# Mutating a nanobody against a viral ankyrin repeat domain protein

Target, an ankyrin repeat domain protein from unclassified viruses: MSAVQAIDAKKPLTTWDCTLAAEKGDLDQLRRLIDQGCPHNESASCQAAWRGDLATLQYLQAQGCAWTESTSAFAVAGNHFEALKWLVSQGCPIGMTTLNEVMAQNNTEMTLWVRNRIRSALQ

Starting nanobody, numbered sequentially like the target: QVQLVESGGGLVQAGGSLRLSCAASGYTNNIVMMGWFRQAPGKEREGVAAMPVRLRYTLYADSVKGRFTISRDKGKNTVYLQMDSLKPEDTATYYCAASSGKRPFLSFDHWGQGTQVTVSS

Folding the sequences together gives this model.
Amino acid sequence: MSAVQAIDAKKPLTTWDCTLAAEKGDLDQLRRLIDQGCPHNESASCQAAWRGDLATLQYLQAQGCAWTESTSAFAVAGNHFEALKWLVSQGCPIGMTTLNEVMAQNNTEMTLWVRNRIRSALQ
Amino acid sequence: QVQLVESGGGLVQAGGSLRLSCAASGYTNNIVMMGWFRQAPGKEREGVAAMPVRLRYTLYADSVKGRFTISRDKGKNTVYLQMDSLKPEDTATYYCAASSGKRPFLSFDHWGQGTQVTVSS
Repeated sequence: MSAVQAIDAKKPLTTWDCTLAAEKGDLDQLRRLIDQGCPHNESASCQAAWRGDLATLQYLQAQGCAWTESTSAFAVAGNHFEALKWLVSQGCPIGMTTLNEVMAQNNTEMTLWVRNRIRSALQ
Repeated sequence: QVQLVESGGGLVQAGGSLRLSCAASGYTNNIVMMGWFRQAPGKEREGVAAMPVRLRYTLYADSVKGRFTISRDKGKNTVYLQMDSLKPEDTATYYCAASSGKRPFLSFDHWGQGTQVTVSS
């Protein structure tokens, strides 16, 4: 029994571990993982965006976790307009992937908002 | 209700390439994510690559990024894993997985039987 626990402590952490914690909405586990040096990338923020989980997004931002246009697109795919607006207000990229995703949704308000942001960026 | 069938595994020398395929059949309308996992002997199953069915976007484990490419046939519910620059540590049983829209995005609830990939030095 004891040897099994010691073996578990030696498992290398990967970005998938942080991503899964974000996907489950388990912020306590995400904090523990990052405290242990778990690497993180945009995939964790994409999962938090899919959930509309602002607390996790804010935590990941504070940890310097990267985000990309995919993060915005995931917020749209999860139908989380407030998360999308917050992400963009914090500098998260928005572009054609996000536009294509929002046009597949039944959310006219979000679609107009995305179009306006993309038009403004192109000006 | 969803069946996933992997193919394309085999034995290859280090530095070589393989392409895995996964065909999904049955009630596929609610699938939101497809991906690949692997399990080496004595190790836990780990995620390798995944992609949403509706986004042109891919997720990779750090250990395979730049070497593996996940892709999908739009008309055939088939997902692929192109594995280049293979290393002995890539030796594992590779499983195709899918998640339905009623579960968290990466909480995969449909699994294939697996295909063996062996990379010899």

All structures and binding changes below are computed, and none has been confirmed by measurement.

## Trial 1: P52V

P52V appears, in the model, to improve binding. The binder's Pro52, in CDR2, only grazes the target's Phe74, whereas valine rests against both Phe74 and Trp50. A branched, nonpolar side chain probably fits this aromatic patch better. The binder's Tyr57 also gains a hydrogen bond to the target's Glu42. This variant becomes the parent sequence.

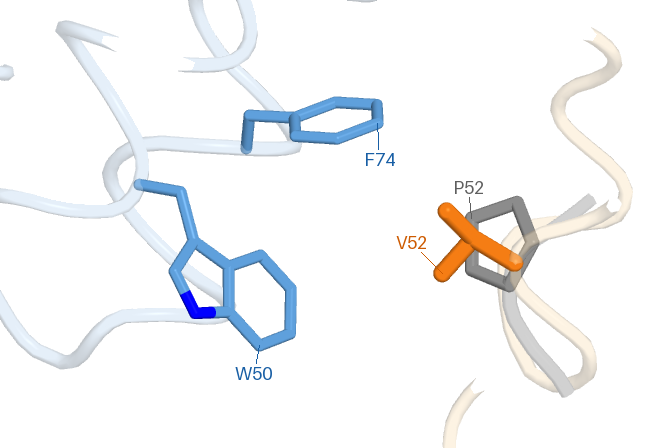
P52V beside the target's Trp50 and Phe74, with the old side chain gray, the new one orange and target residues blue. Each close-up shows one of several predicted models, with close polar atoms joined by dashes; the description keeps to bonds found in a majority of the models.

## Trial 2: P104S

The P104S substitution greatly reduces predicted affinity. In the parent sequence, Pro104 of CDR3 lies against the target's Glu23. With serine, the complex cannot be modelled reliably, so the new contacts are unknown. A small polar side chain may be a poor replacement for the nonpolar ring. Proline stays.

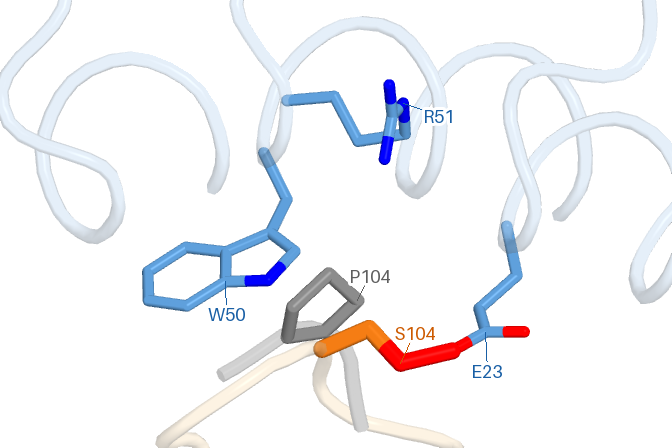
P104S with the target's Glu23, Trp50 and Arg51.

## Trial 3: S107D

The S107D variant is predicted to be an affinity-reducing change. Ser107, in CDR3, just brushes the target's Glu23, and aspartate makes no lasting contact. Bringing one carboxylate near another probably causes repulsion, so the mutation is dropped.

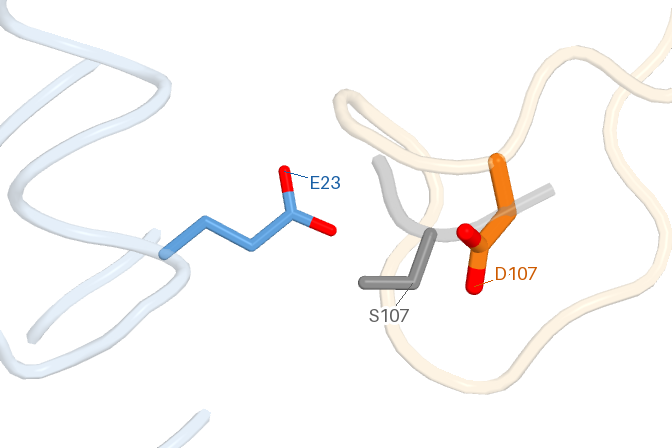
S107D with the target's Glu23.

## Trial 4: F105Y

The binder bearing F105Y underperforms the parent sequence in the prediction. Both residues at this CDR3 position hydrogen-bond to the target's Glu23 through the backbone, and tyrosine adds packing against Glu23 and Gln47. The contacts do not explain the loss, and they show that touching more of the target need not help. Phenylalanine stays.

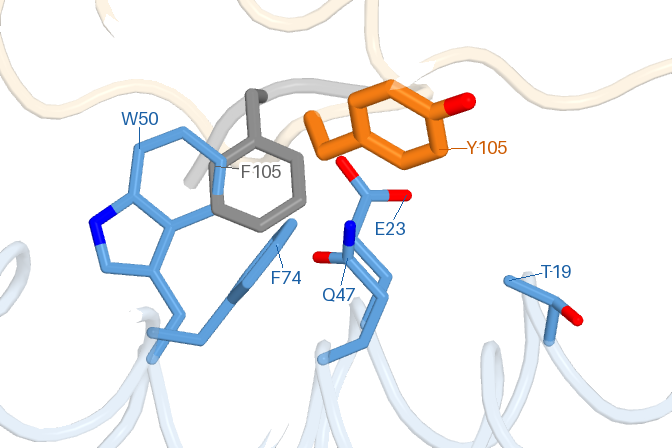
F105Y with the target's Thr19, Glu23, Gln47, Trp50 and Phe74.

## Trial 5: Y57Q

With Y57Q, predicted affinity decreases. Tyr57, in CDR2, hydrogen-bonds to the target's Glu42 and nestles against Ser43, Cys46, Ser70 and Phe74. The glutamine variant yields no dependable binding geometry. Glutamine can form hydrogen bonds, but it probably cannot replace the broad face of the ring. Tyrosine is kept.

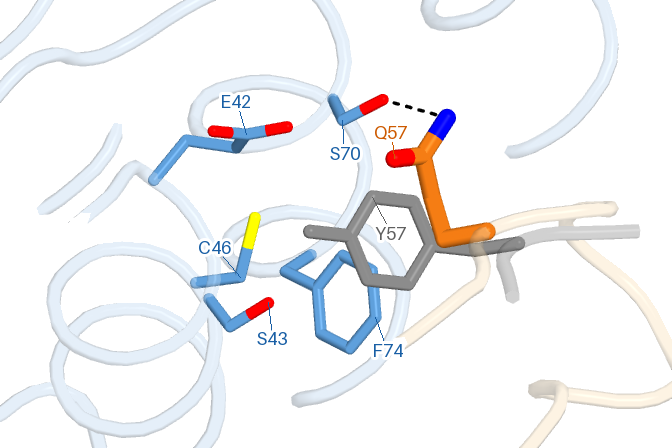
Y57Q with the target's Glu42, Ser43, Cys46, Ser70 and Phe74.

## Trial 6: R54K

R54K gives a binder that is predicted to be looser than the parent sequence. Arg54, in CDR2, forms a salt bridge with the target's Glu101. Lysine keeps the charge, yet the variant's placement on the target becomes uncertain. Arginine's longer reach and flat guanidinium group may be what the carboxylate needs, and Arg54 stays.

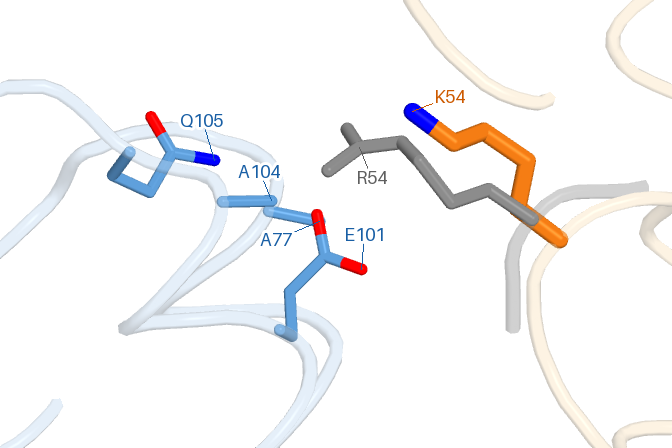
R54K with the target's Ala77, Glu101, Ala104 and Gln105.

## Trial 7: N29S, R56E and L106S

Together, N29S, R56E and L106S appear to improve modelled binding. Positions 29 in CDR1 and 56 in CDR2 have no persistent target contact before or after. In CDR3, Leu106 lies against the target's Trp16, Thr19, Leu20 and Glu23. Serine gives up this packing, keeps the backbone hydrogen bond to Glu23 and adds a side-chain one.

A hydroxyl is a natural partner for a carboxylate, but the gain cannot be assigned to any single mutation. All three enter the parent sequence.

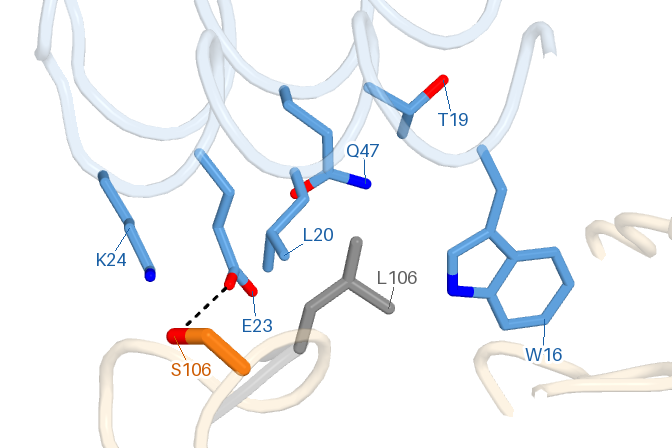
L106S with the target's Trp16, Thr19, Leu20, Glu23, Lys24 and Gln47.

## Trial 8: Y57K

The Y57K substitution sharply reduces computed affinity. Tyr57 still hydrogen-bonds to the target's Glu42 and covers the surface from Ser43 to Phe74, while the lysine variant cannot be positioned with confidence. Lysine could in principle pair with Glu42, but like glutamine it lacks the ring that seems to matter here. It is discarded.

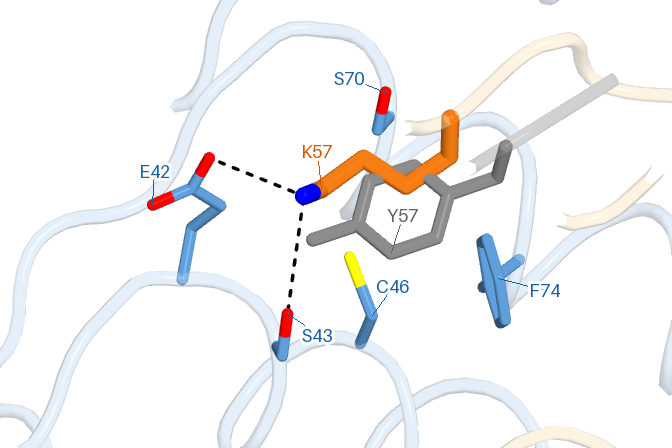
Y57K with the target's Glu42, Ser43, Cys46, Ser70 and Phe74.

## Trial 9: V32H

For the modelled complex, V32H is an affinity-reducing change. Val32, in CDR1, leans on the target's Trp50, and the larger, more polar histidine loses that contact. The binder's Leu59 gains contact with the target's Trp16, but framework Asp62 loses its hydrogen bond to the target's Thr15, suggesting a shift across the interface. Valine remains.

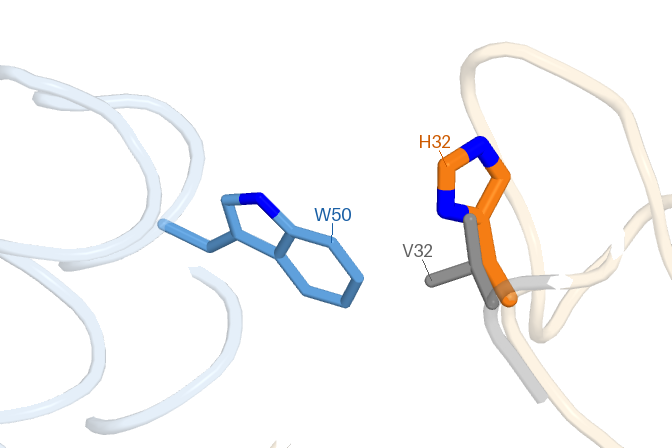
V32H with the target's Trp50.

## Trial 10: M33T

The binder bearing M33T is predicted to outperform the parent sequence. Neither residue at this CDR1 position holds a contact with the target, so the effect is probably indirect. In CDR2, Ala50 and Leu59 now meet the target's Trp16, and Tyr57 hydrogen-bonds to the backbone of the target's Ser43. The binder's Phe105 meanwhile loses packing against Trp16, Leu20 and Glu23. The shorter side chain may let the loops settle differently. M33T is carried forward.

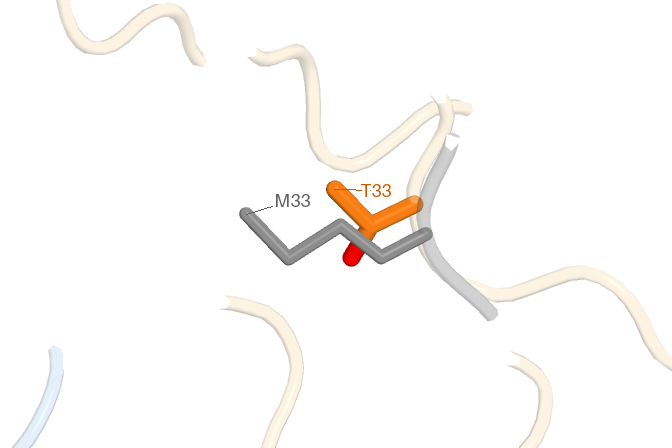
M33T, with no target residue near enough to draw.

## Trial 11: P104Q and F105N

With P104Q and F105N, affinity is expected to fall steeply. The binder's Pro104 sits against the target's Glu23, while Phe105 contacts Thr19 and Gln47 and bonds to Glu23 through its backbone. No trustworthy arrangement emerges for the variant. Replacing neighboring nonpolar rings with amides plausibly undermines CDR3 packing, though their shares cannot be separated. Neither mutation is kept.

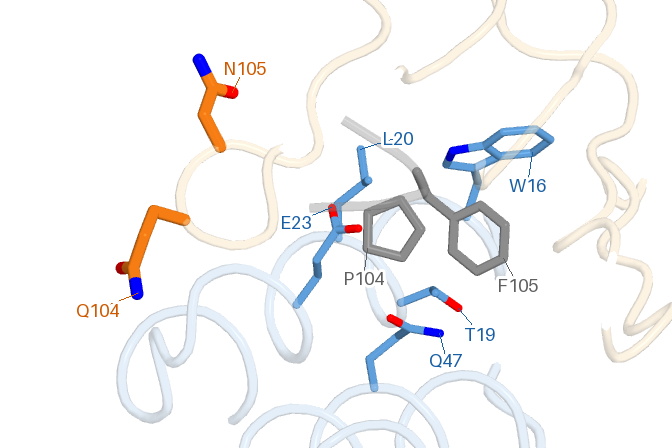
F105N and P104Q, laid onto the earlier design's pose, with the target's Trp16, Thr19, Leu20, Glu23 and Gln47.

## Trial 12: S100T and P104L

S100T with P104L gives a predicted tighter binder than the parent sequence. Position 100 in CDR3 stays off the target. Where Pro104 only rested against the target's Glu23, leucine reaches Trp50 and Phe74 and forms a backbone hydrogen bond to Glu23. Unlike proline, leucine has a backbone NH to donate, and its side chain suits aromatic neighbors.

The binder's Ser106 also gains contact with the target's Lys24, while Tyr57 loses packing against Glu42. Leucine offers the likelier explanation, but it is not tested alone. Both mutations join the parent sequence.

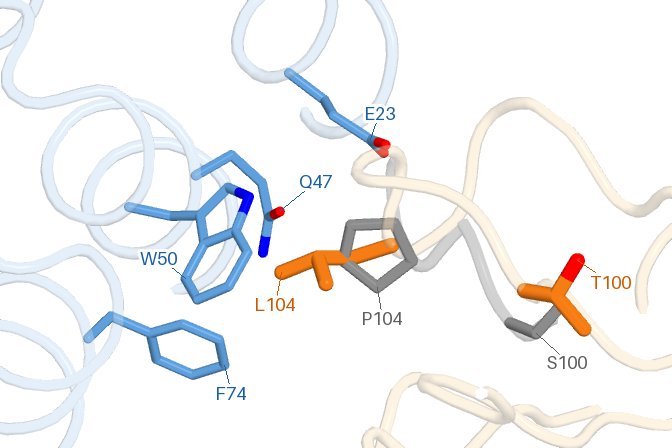
P104L and S100T with the target's Glu23, Gln47, Trp50 and Phe74.

## Trial 13: L59E, R103K and S106F

L59E, R103K and S106F appear to impair modelled binding severely. In CDR2, glutamate trades Leu59's packing against the target's Trp16 and Thr19 for contact with Ser43 and a hydrogen bond to Asn41. In CDR3, Arg103 lies along the target's Glu23 and Lys24, whereas lysine only skims Glu23. Phe106 reaches Trp16 and Thr19 but forfeits serine's hydrogen bonding to Glu23.

The binder's Asp62 also releases the target's Thr15, and Phe105 replaces Leu104 against the target's Phe74. Any of these changes could contribute, and the set is rejected.

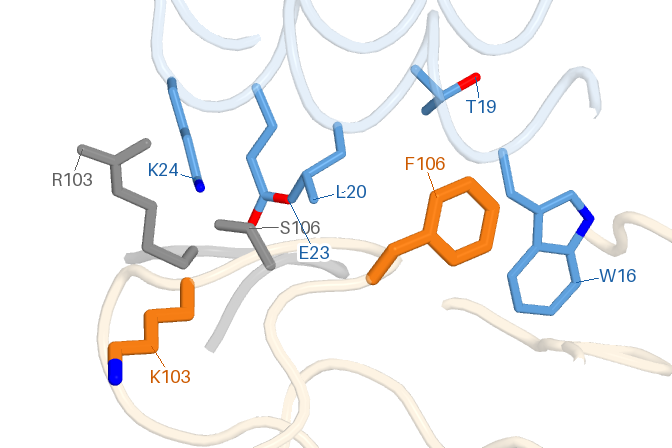
S106F and R103K with the target's Trp16, Thr19, Leu20, Glu23 and Lys24.

## Trial 14: Y57M and L104F

The Y57M and L104F substitutions reduce predicted affinity. Met57 still meets the target's Ser43 and Phe74, but loses Cys46, Ser70 and the Glu42 hydrogen bond. Phe104 keeps leucine's contacts. Elsewhere, the binder's Glu44 gains a salt bridge to the target's Lys11, Arg103 nears the like-charged target Arg51, and Asp62 and Lys102 lose hydrogen bonds.

Losing tyrosine is the likelier cause, given the earlier trials at 57, although Phe104 may contribute. Both mutations are dropped.

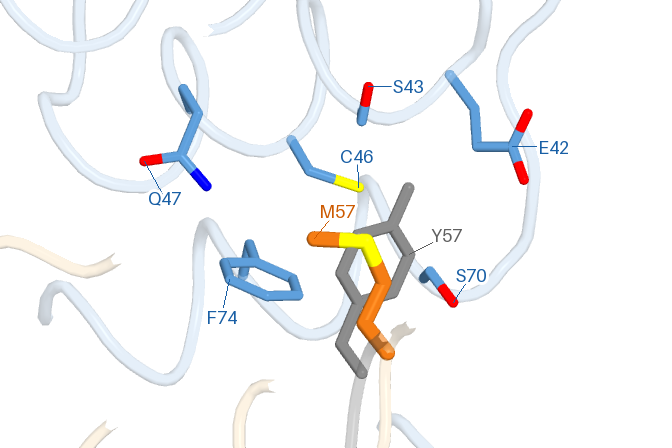
Y57M with the target's Glu42, Ser43, Cys46, Gln47, Ser70 and Phe74.

## Trial 15: F105S

The F105S variant is predicted to be strongly affinity-reducing. Serine loses Phe105's packing against the target's Thr19 and Gln47 and its backbone bond to Glu23, which it now only grazes. The binder's Lys102 loses its backbone hydrogen bond to the target's Trp50, although Val32 and Val52 gain contact there. Given the tyrosine result too, a plain nonpolar ring probably seats CDR3 best. Phe105 stays.

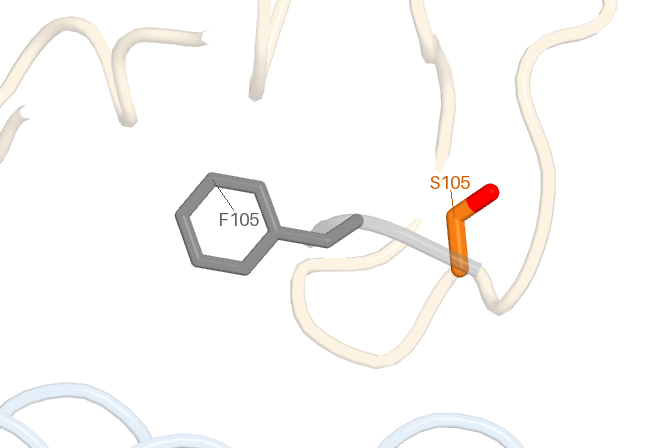
F105S, with the old binder laid onto the new pose and no target residue near enough to draw.

## Trial 16: L59I, L104R and S106D

The binder bearing L59I, L104R and S106D falls far short of the parent sequence in the prediction. Ile59 keeps the target's Trp16 but loses Thr19. Arg104 abandons Trp50 and Phe74, and Asp106 touches Leu20 instead of Glu23 and Lys24. Neither CDR3 position still hydrogen-bonds to Glu23, and the binder's Lys102 and Arg103 lose their contacts too.

Charge probably suits neither the aromatic patch nor, when negative, the vicinity of Glu23, but the effects are not isolated. None of the mutations is kept.

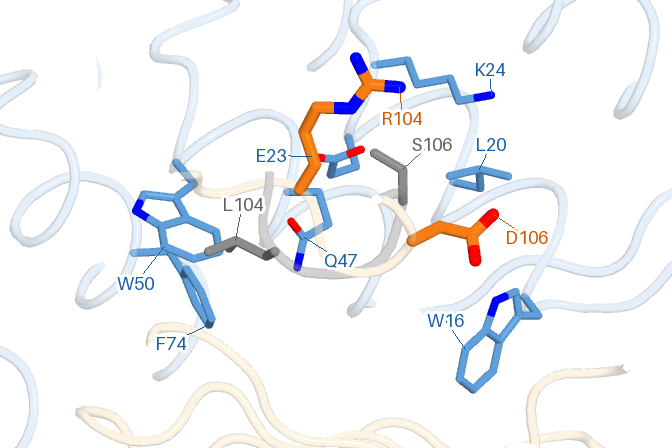
L104R and S106D with the target's Trp16, Leu20, Glu23, Lys24, Gln47, Trp50 and Phe74.

## Trial 17: R54L

With R54L, affinity is expected to drop markedly. Leucine still touches the target's Glu101 but cannot form Arg54's salt bridge, and the binder's Ser106 loses contact with the target's Lys24. Together with R54K, this suggests that both arginine's charge and its shape matter. Arginine is retained.

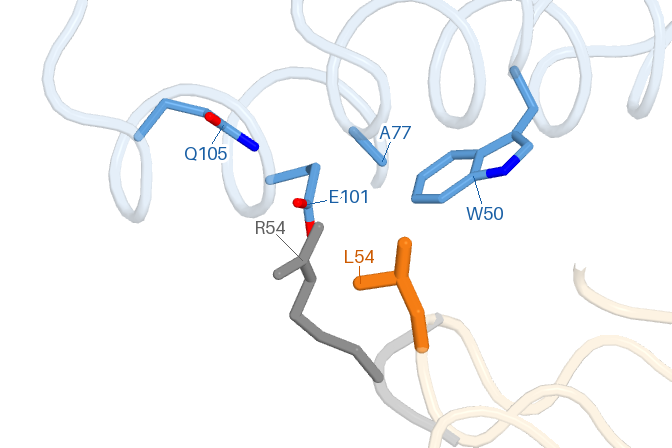
R54L with the target's Trp50, Ala77, Glu101 and Gln105.

## Trial 18: G101N

G101N gives a binder predicted to be about as tight as the parent sequence. Neither residue at this CDR3 position engages the target. The binder's Lys102 and Arg103 lose their contacts, while Glu44 pairs with the target's Lys11 and Ser106 adds packing against Glu23. These changes may offset each other, and glycine stays.

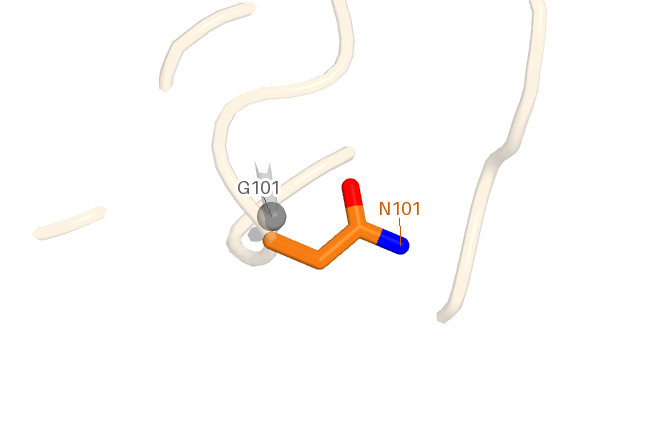
G101N, with no target residue near enough to draw.

## The final design

The best design comes from trial 12 and carries N29S, M33T, P52V, R56E, S100T, P104L and L106S. Its interface is modelled with confidence, and it is predicted to bind far better than the starting nanobody.

Final sequence: QVQLVESGGGLVQAGGSLRLSCAASGYTSNIVTMGWFRQAPGKEREGVAAMVVRLEYTLYADSVKGRFTISRDKGKNTVYLQMDSLKPEDTATYYCAASTGKRLFSSFDHWGQGTQVTVSS

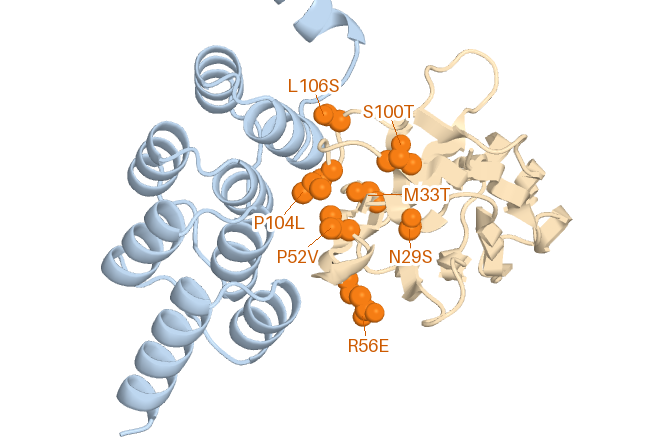
The final complex, with the target pale blue, the binder pale orange and side chains that differ from the start as orange spheres.

## What this target wants from a binder

In CDR2, the predictions favor arginine at 54 for the target's Glu101, and tyrosine at 57 to bond with Glu42 and cover Ser43, Cys46, Ser70 and Phe74. Nonpolar binder residues line the target's aromatics: Val52 and Leu55 at Phe74, Leu104 at Trp50 and Phe74, and Ala50 and Leu59 at Trp16. Framework Asp62 hydrogen-bonds to the target's Thr15.

In CDR3, they favor a loop whose backbone at 104 to 106 bonds to the target's Glu23, with phenylalanine at 105. Leucine at 104 and serine at 106 fit this picture, though each arrives with other mutations. Threonine at 33 in CDR1 seems to help indirectly.

The predictions disfavor replacing Arg54, Tyr57 or Phe105, even conservatively at 54 and 105. They also argue against polar side chains at 104, histidine at 32 and acidic residues near the target's Glu23.